# Nanobody replacements against a RidA family protein

The target was a RidA family protein from Bacteroidota.

Target sequence: MRQNYSSGTVWENTLGYSRCVRVGNFIKVSGTTAVNEKGEITGDTVYEQCHIIFKKIEHALTMAGSSMDHVVSSRIYLTDINGWQEAGKAHAEVFNDVRPAATMVAVSALIDPRMLVEIEVEAFIHY

Starting nanobody, numbered sequentially along the chain: QVQLQESGGGLVQPGGSLRLSCAASGFTFSDYAMSWVRQAPGEGREWVSVIMDRLGFIYYVDSVKGRFTIARDNVKNTLYLLMDSLKSDDTAVYYCAKIGEPDAPPGSTYWGQGTQVTVSS

Backbone model:
């Protein structure tokens, strides 16, 4: 069974994507950035933005009937690779016990220049 | 405080034209994507058009393509919808909306009070 979970934004309708998708026990959370409830980018550092992102990812996983404990893969996209230590610190604080497979790379740009980092995760519910 | 005030609605015959305006204040207008949304009586909201300057992005729902034009004036902080070749199916309350970045959580959208457009013979 497949379920698409929406944040109710026009962007999901316009660009044809979901907040996250669950197929059976597998869950993919879309790339997530440090955009707050007012639609504004917040967090002045990679570290701050990562923690904002992880809270949003946790919320999306909960909405899909999962949790951060089920995360098996994380991918971190930075606009500046020199942010790797800040991102790594935030990742460790969240995932030290879970230890997902991880990727961290720099990219030429994210969709808004104020976004320092974007993170996507995959989760698998196991009993 | 985000404030959005729509104007320019009214009664028009099929085939007619209207220009809707939305005066915006309380935020940095040029930083945000803006949208027109319409709601016919007893129906849900329909996203009519979106404009985002930073990415050069403009969207129209299929039913209005070629007839409606969205535009914005970042000096006057005003959003426009130029509506041509109006049909009875275009009858609705039209709302101006300030929308968040693509990853915005639910409820980040601000709405105006709406302006009534009625297309009837």
């Amino acid at each position: 069974m497949r379920q698409n979970y929406s944040s109710g934004t026009v962007w999901e309708n316009t660009l044809g994507y979901s907040r996250c998708v669950r197929v059976g026990n597998f869950i993919k959370v879309s790339g997530t950035t440090a955009v707050n409830e007012k639609g504004e980018i917040t967090g002045d550092t990679v570290y701050e933005q990562c923690h904002i992102i992880f809270k949003k990812i946790e919320h999306a996983l909960t909405m899909a009937g999962s949790s951060m404990d089920h995360v098996v893969s994380s991918r971190i996209y930075l606009t500046d690779i020199n942010g790797w230590q800040e991102a790594g610190k935030a990742h460790a604080e969240v995932f030290n016990d879970v230890r997902p497979a991880a990727t961290m790379v720099a990219v030429s740009a994210l969709i808004d220049p104020r976004m320092l980092v974007e993170i996507e995760v995959e989760a698998f519910i196991h009993y | 405080q985000v404030q959005l005030q729509e104007s320019g609605g009214g009664l028009v015959q099929p085939g007619g034209s209207l220009r809707l305006s939305c005066a915006a204040s309380g935020f940095t207008f040029s930083d945000y994507a803006m949208s027109w949304v319409r709601q016919a009586p007893g129906e849900g909201r329909e996203w009519v058009s979106v404009i985002m300057d930073r990415l050069g992005f403009i969207y129209y729902v299929d039913s209005v393509k070629g007839r409606f034009t969205i535009a914005r004036d970042n000096v006057k902080n005003t959003l426009y919808l130029l509506m041509d070749s109006l049909k009875s199916d275009d009858t609705a309350v039209y709302y101006c909306a300030k929308i968040g970045e693509p990853d915005a959580p639910p409820g980040s959208t601000y709405w105006g009070q709406g302006t009534q457009v009625t297309v009837s013979s």

All structures and outcomes here were predicted by computation, and none was measured.

## CDR3 and neighbouring CDR1

The first mutant, G100A in CDR3, left predicted affinity about the same, so the starting design remained the parent. Alanine kept glycine's backbone hydrogen bond to target Trp11 and added contact with target Gly39, while binder Glu101 lost its salt bridge to target Arg114. There seemed to be room for a methyl group, but no net benefit.

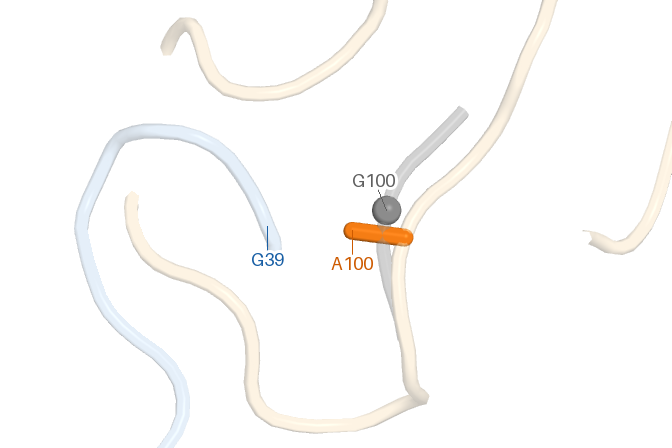
G100A beside target Gly39, with the old side chain gray, the new one orange and target residues blue. Only one of the repeated predictions is pictured each time, with dashes for its possible hydrogen bonds; the description keeps to bonds found in a majority of the models.

P102S with S108R was predicted to bind more weakly. In the parent, Pro102 rested against target Trp11 and made a backbone hydrogen bond to target Tyr17, while Ser108 touched target Lys38. The mutant could not be placed reliably, so its contacts were unknown.

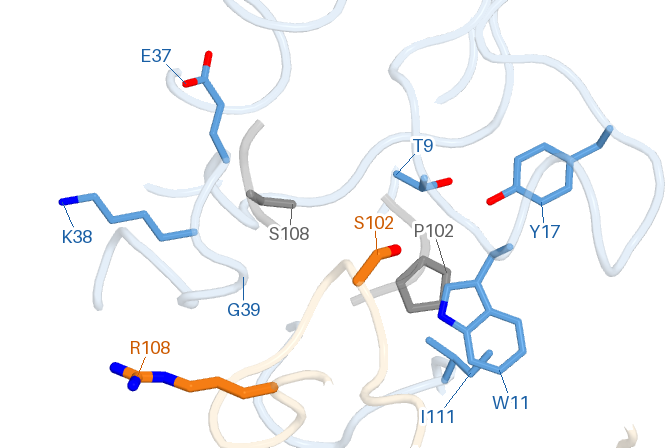
P102S and S108R with target Trp11, Tyr17, Lys38 and nearby residues.

A104Y diminished predicted binding. Binder Ala104 had only grazed target Ser7, Thr9, Val35 and Gly39, and the tyrosine version gave no trustworthy complex. Perhaps the space among those residues was too small for an aromatic ring.

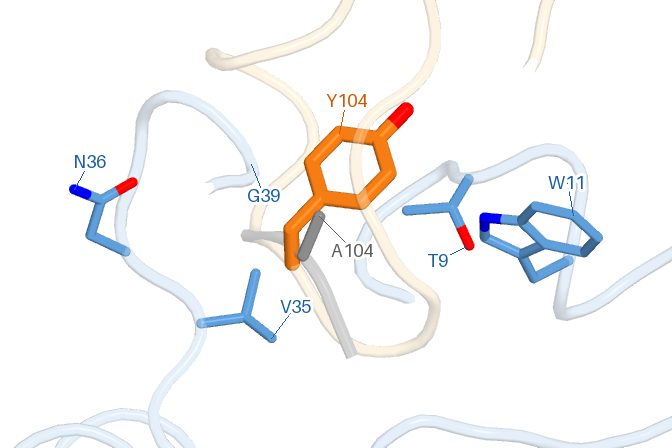
A104Y among target Thr9, Trp11, Val35, Asn36 and Gly39.

Predicted affinity fell when P102Y was combined with S108R. The binding geometry was uncertain, leaving the fate of the contacts with target Trp11, Tyr17 and Lys38 unknown. Proline restricts the backbone and may have helped shape CDR3, but neither replacement of Pro102 was separated from S108R.

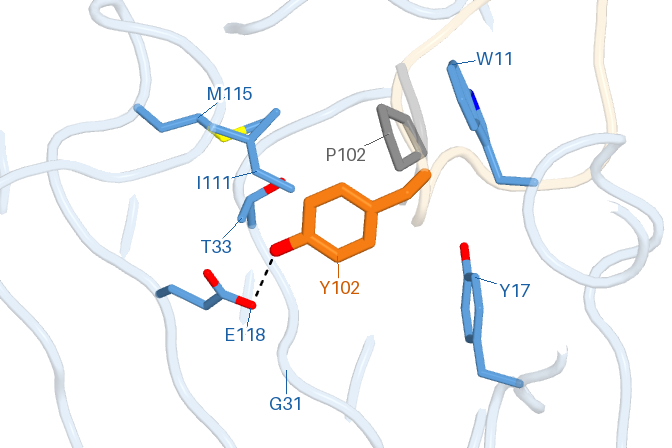
P102Y near target Trp11, Tyr17, Ile111 and Met115.

S108R alone was also predicted to bind more weakly, again without a dependable placement. A long, positive side chain where serine had touched target Lys38 could have caused repulsion or crowding. Since this replacement was harmful by itself, the two double mutants said little about binder position 102.

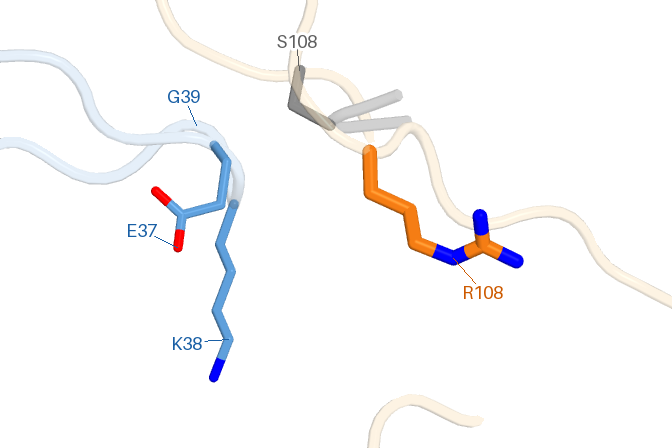
S108R laid onto the parent's pose beside target Glu37, Lys38 and Gly39.

D103E made no appreciable difference to predicted binding and was not kept. Binder Asp103 had touched target Thr32, hydrogen-bonded to the side chain and backbone of target Thr33, and held target Lys56 through a salt bridge and a backbone hydrogen bond. Glutamate kept all but the last and reached target Arg19 for another salt bridge. Binder Pro102 lost its bond to target Tyr17, so gains and losses may have cancelled.

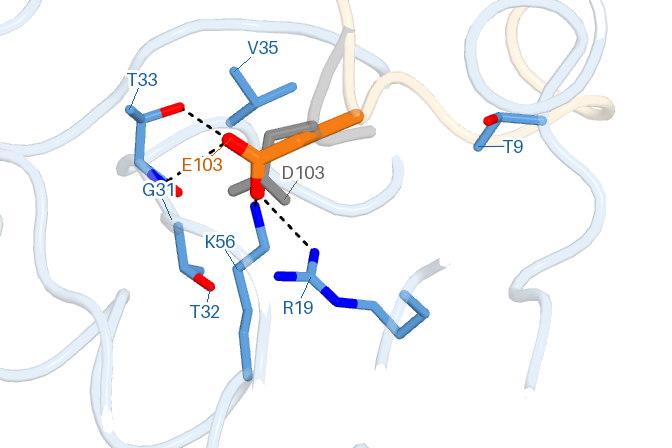
D103E with target Arg19, Thr32, Thr33 and Lys56.

With Y32M in CDR1, predicted affinity fell. Binder Tyr32 had made only glancing contact with target Gly39 and Glu40, and the mutant had no reliable docking arrangement. Those contacts did not explain the loss, although the ring might have supported the nanobody's own loops.

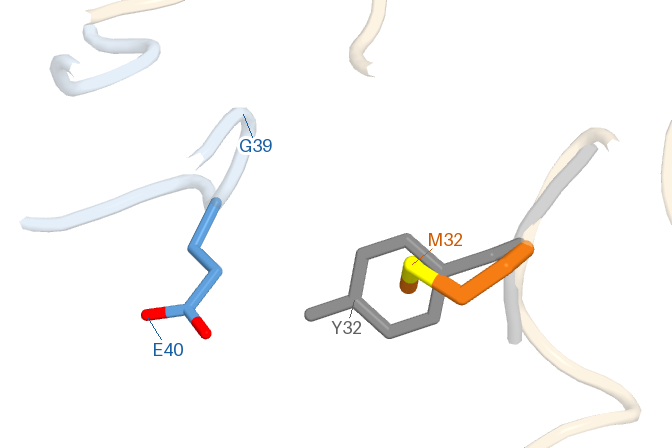
Y32M overlaid on the parent's pose near target Gly39 and Glu40.

S108G was predicted to diminish binding. It removed the side chain next to target Lys38, and the resulting complex was too uncertain to interpret. With both arginine and glycine faring worse than serine, this position appeared to suit a small residue without glycine's flexibility.

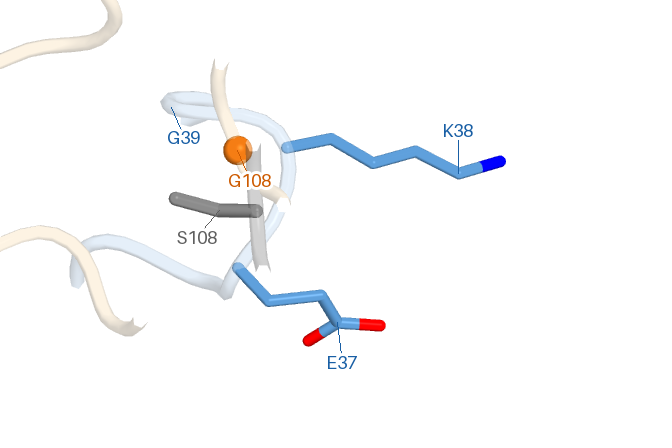
S108G next to target Glu37, Lys38 and Gly39.

## CDR3 facing target Val10, Thr33 and Asp112

The mutant carrying I99E and P106A was predicted to bind more tightly, and it became the parent. Binder Ile99 had contacted target Val10 and Trp11, whereas glutamate touched only Val10. Alanine preserved proline's contact with target Ser7.

Elsewhere, binder Glu101 gained a backbone-to-backbone hydrogen bond with target Gly39 and binder Asp103 met target Val35, although CDR2 gave up some contact with target Trp11 and Thr14. This suggested that CDR3 had settled into a better position, but neither replacement could be credited separately.

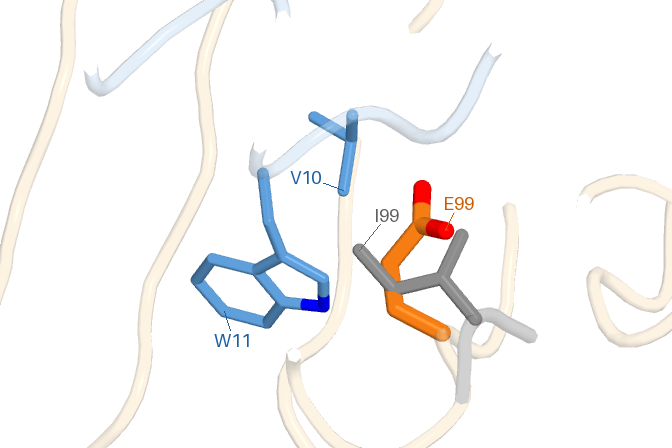
I99E beside target Val10 and Trp11.

On this new parent, D103E lowered predicted affinity. Glutamate retained the hydrogen bonds to target Thr33 and the salt bridge to target Lys56, but lost the backbone bond to that lysine and the contact with target Val35. This time it formed no bridge to target Arg19, which may be why a previously neutral replacement now carried a cost.

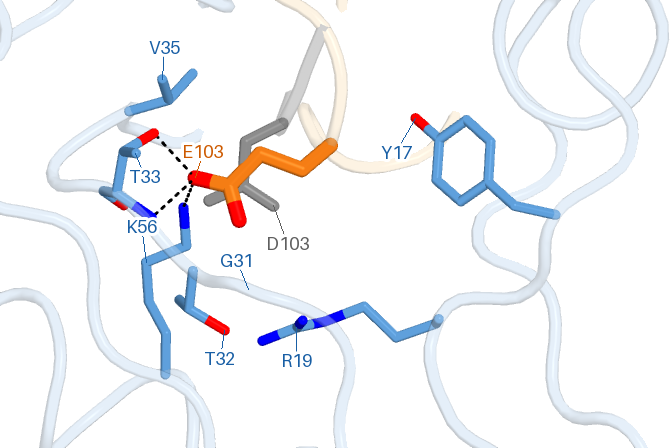
D103E with target Arg19, Thr33, Val35 and Lys56.

D103H was likewise predicted to bind more weakly. Histidine still hydrogen-bonded to the side chain of target Thr33, but the bond to that residue's backbone and the salt bridge to target Lys56 disappeared. A bulkier, largely neutral ring was probably a poor substitute for a carboxylate at this site.

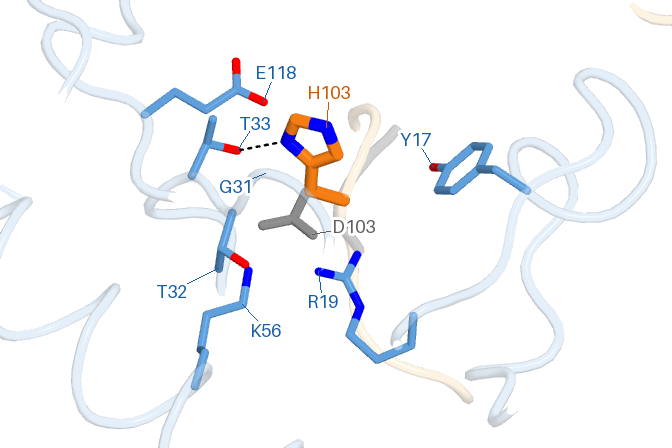
D103H among target Tyr17, Arg19, Thr33 and Lys56.

E101H boosted predicted binding and was carried forward. Binder Glu101 had formed a salt bridge with target Arg114, but it also lay close to the negative charge of target Asp112. Histidine gave up both, kept the contacts with target Val35 and Ile41 and the backbone bond to target Gly39, and added contact with target Glu40. Relief of repulsion plausibly outweighed the lost bridge, a reason to check all the neighbours of a charged residue.

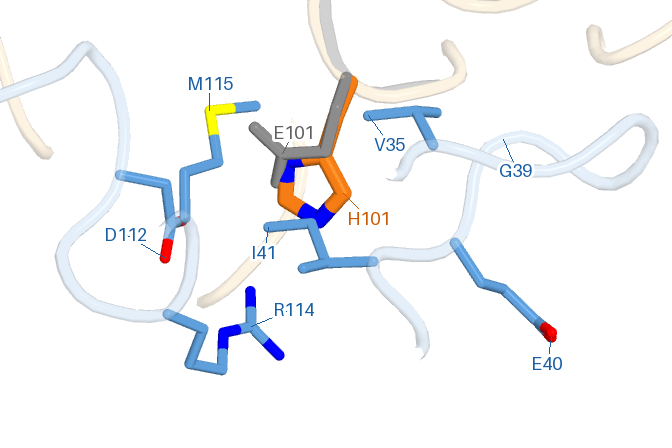
E101H with target Val35, Gly39, Glu40, Ile41, Asp112 and Arg114.

## CDR2 around target Trp11

Predicted affinity fell sharply for V50I with L55T. Binder Val50 had touched target Val10, and isoleucine extended that contact to target Trp11 and Thr14. Threonine still met target Ile111, as leucine had, but binder Arg54 lost its hydrogen bond to that residue's backbone. Crowding at position 50 or a less hydrophobic partner at 55 could have been responsible, and the pair did not distinguish between them.

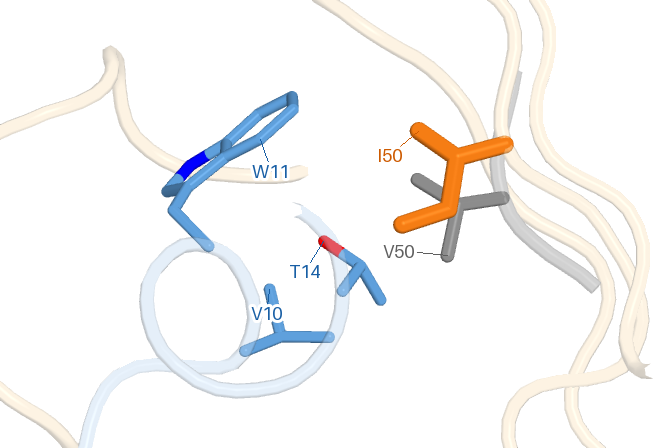
V50I facing target Val10, Trp11 and Thr14.

With M52D, predicted affinity rose, giving the next parent. Aspartate lay against target Trp11 as methionine had. Binder Leu55 now reached that tryptophan too, and framework Trp47 gained contact with target Asn13. The shorter side chain may have let its neighbours close in, though the contacts gave only a partial explanation. Binder Arg54 again lost its bond to target Ile111, so that bond was apparently dispensable.

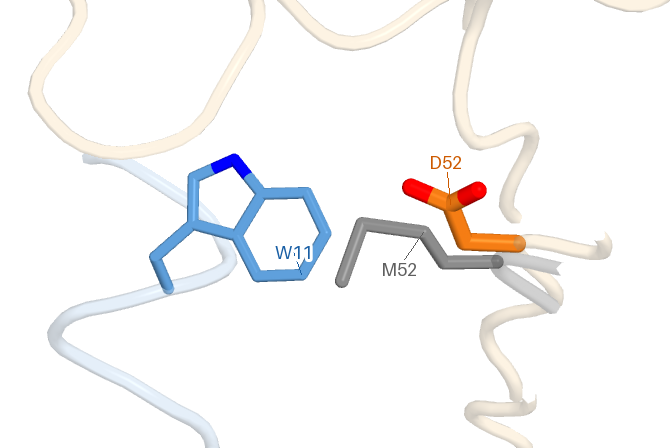
M52D against target Trp11.

## CDR3 facing target Lys56, Arg114 and Lys38

E99L with D103M was predicted to bind far more weakly. In the parent, Glu99 touched target Val10, while Asp103 formed salt bridges with target Arg19 and Lys56 and hydrogen bonds with target Thr33. No credible bound arrangement emerged for the mutant. Methionine could not have reproduced that polar network, making it the likelier cause, but the leucine was never tested alone.

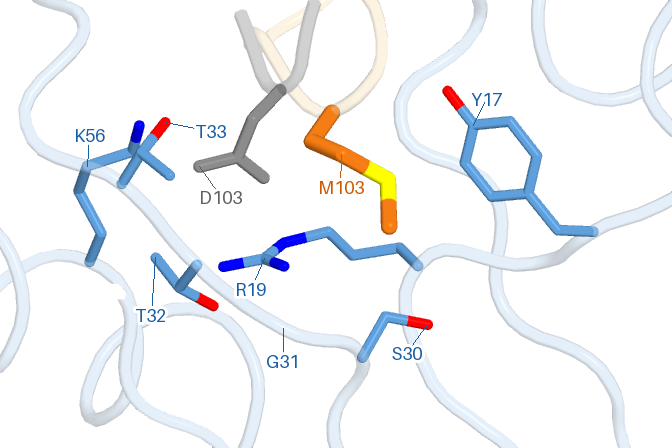
D103M near target Arg19, Thr32, Thr33 and Lys56.

H101Y greatly diminished predicted binding. Tyrosine hydrogen-bonded to target Asp112 and Arg114 and reached target Met115, but lost histidine's backbone bond to target Gly39 and contact with target Glu40. Further away, binder Trp47, Val50 and Asp52 lost contact with target Asn13, Val10 and Trp11, respectively. The longer side chain may have made its new bonds at the price of shifting the nanobody.

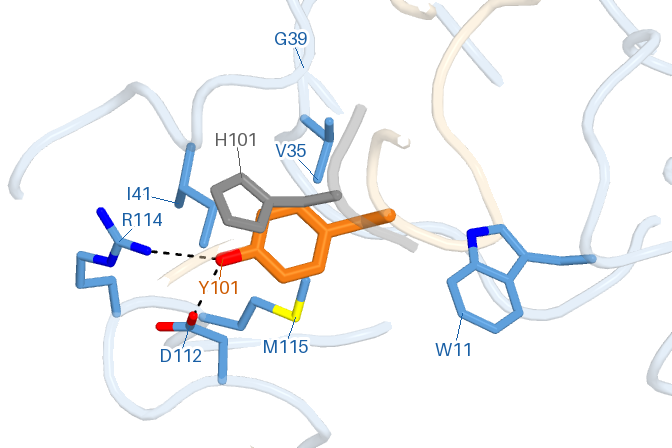
H101Y among target Val35, Gly39, Ile41, Asp112, Arg114 and Met115.

When S108G was repeated on this parent, predicted affinity fell steeply. Serine and glycine both merely brushed target Glu37, Lys38 and Gly39. Binder Ala106 lost contact with target Ser7, while binder His101 gained a hydrogen bond to target Arg114. These small changes did not account for so large a loss, and a looser CDR3 backbone was one possible cause.

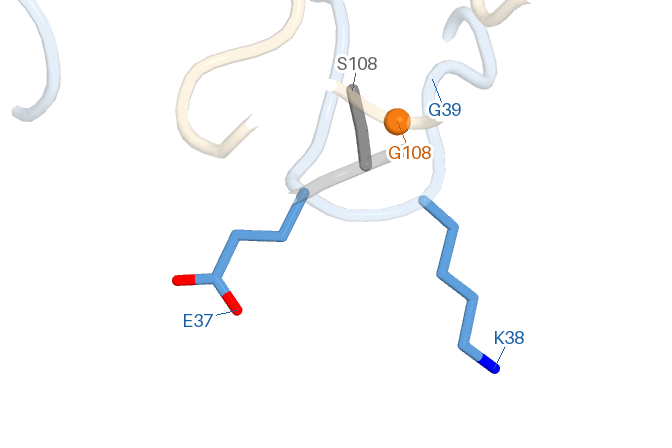
S108G alongside target Glu37, Lys38 and Gly39.

## The whole interface

The best design carried M52D, I99E, E101H and P106A. It was predicted to bind far more tightly than the starting nanobody, with moderate confidence in the modelled interface.

Final sequence: QVQLQESGGGLVQPGGSLRLSCAASGFTFSDYAMSWVRQAPGEGREWVSVIDDRLGFIYYVDSVKGRFTIARDNVKNTLYLLMDSLKSDDTAVYYCAKEGHPDAPAGSTYWGQGTQVTVSS

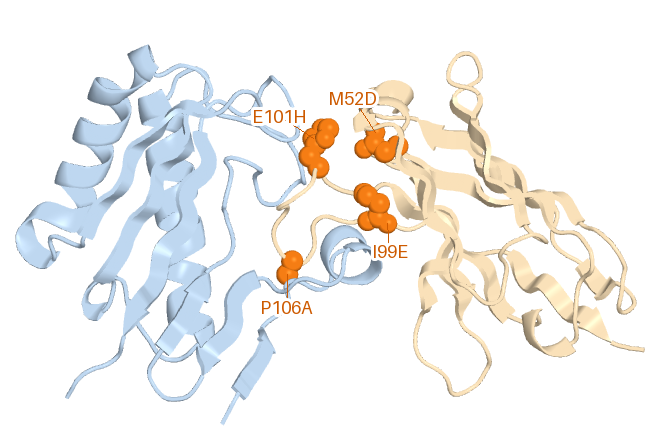
The final complex, with the target pale blue, the binder pale orange and the side chains that differ from the start as orange spheres.

The predictions favored a binder that covered the target's hydrophobic Val10 and Trp11. Binder Ala33, Asp52, Leu55, Phe57 and Pro102 surrounded the tryptophan, while Trp47, Val50 and Glu99 met the valine. At binder position 52, short aspartate did better than methionine, and Glu99 and Ala106 were supported only as a pair.

On the polar side, the predictions favored a carboxylate at binder position 103, preferably aspartate, to engage target Thr33, Lys56 and Arg19. Binder position 101 did best with histidine, which lay against target Val35 and Ile41 and kept the backbone bond to target Gly39 without putting a negative charge beside target Asp112. Binder Asp31 and Arg54 supplied salt bridges to target Arg114 and Asp112, though neither was varied.

The predictions argued against tyrosine at binder positions 101 or 104, removal of the charge at 103, and V50I combined with L55T. They also favored keeping binder Tyr32 and Ser108, which hardly touched the target yet lost predicted affinity with every replacement tried.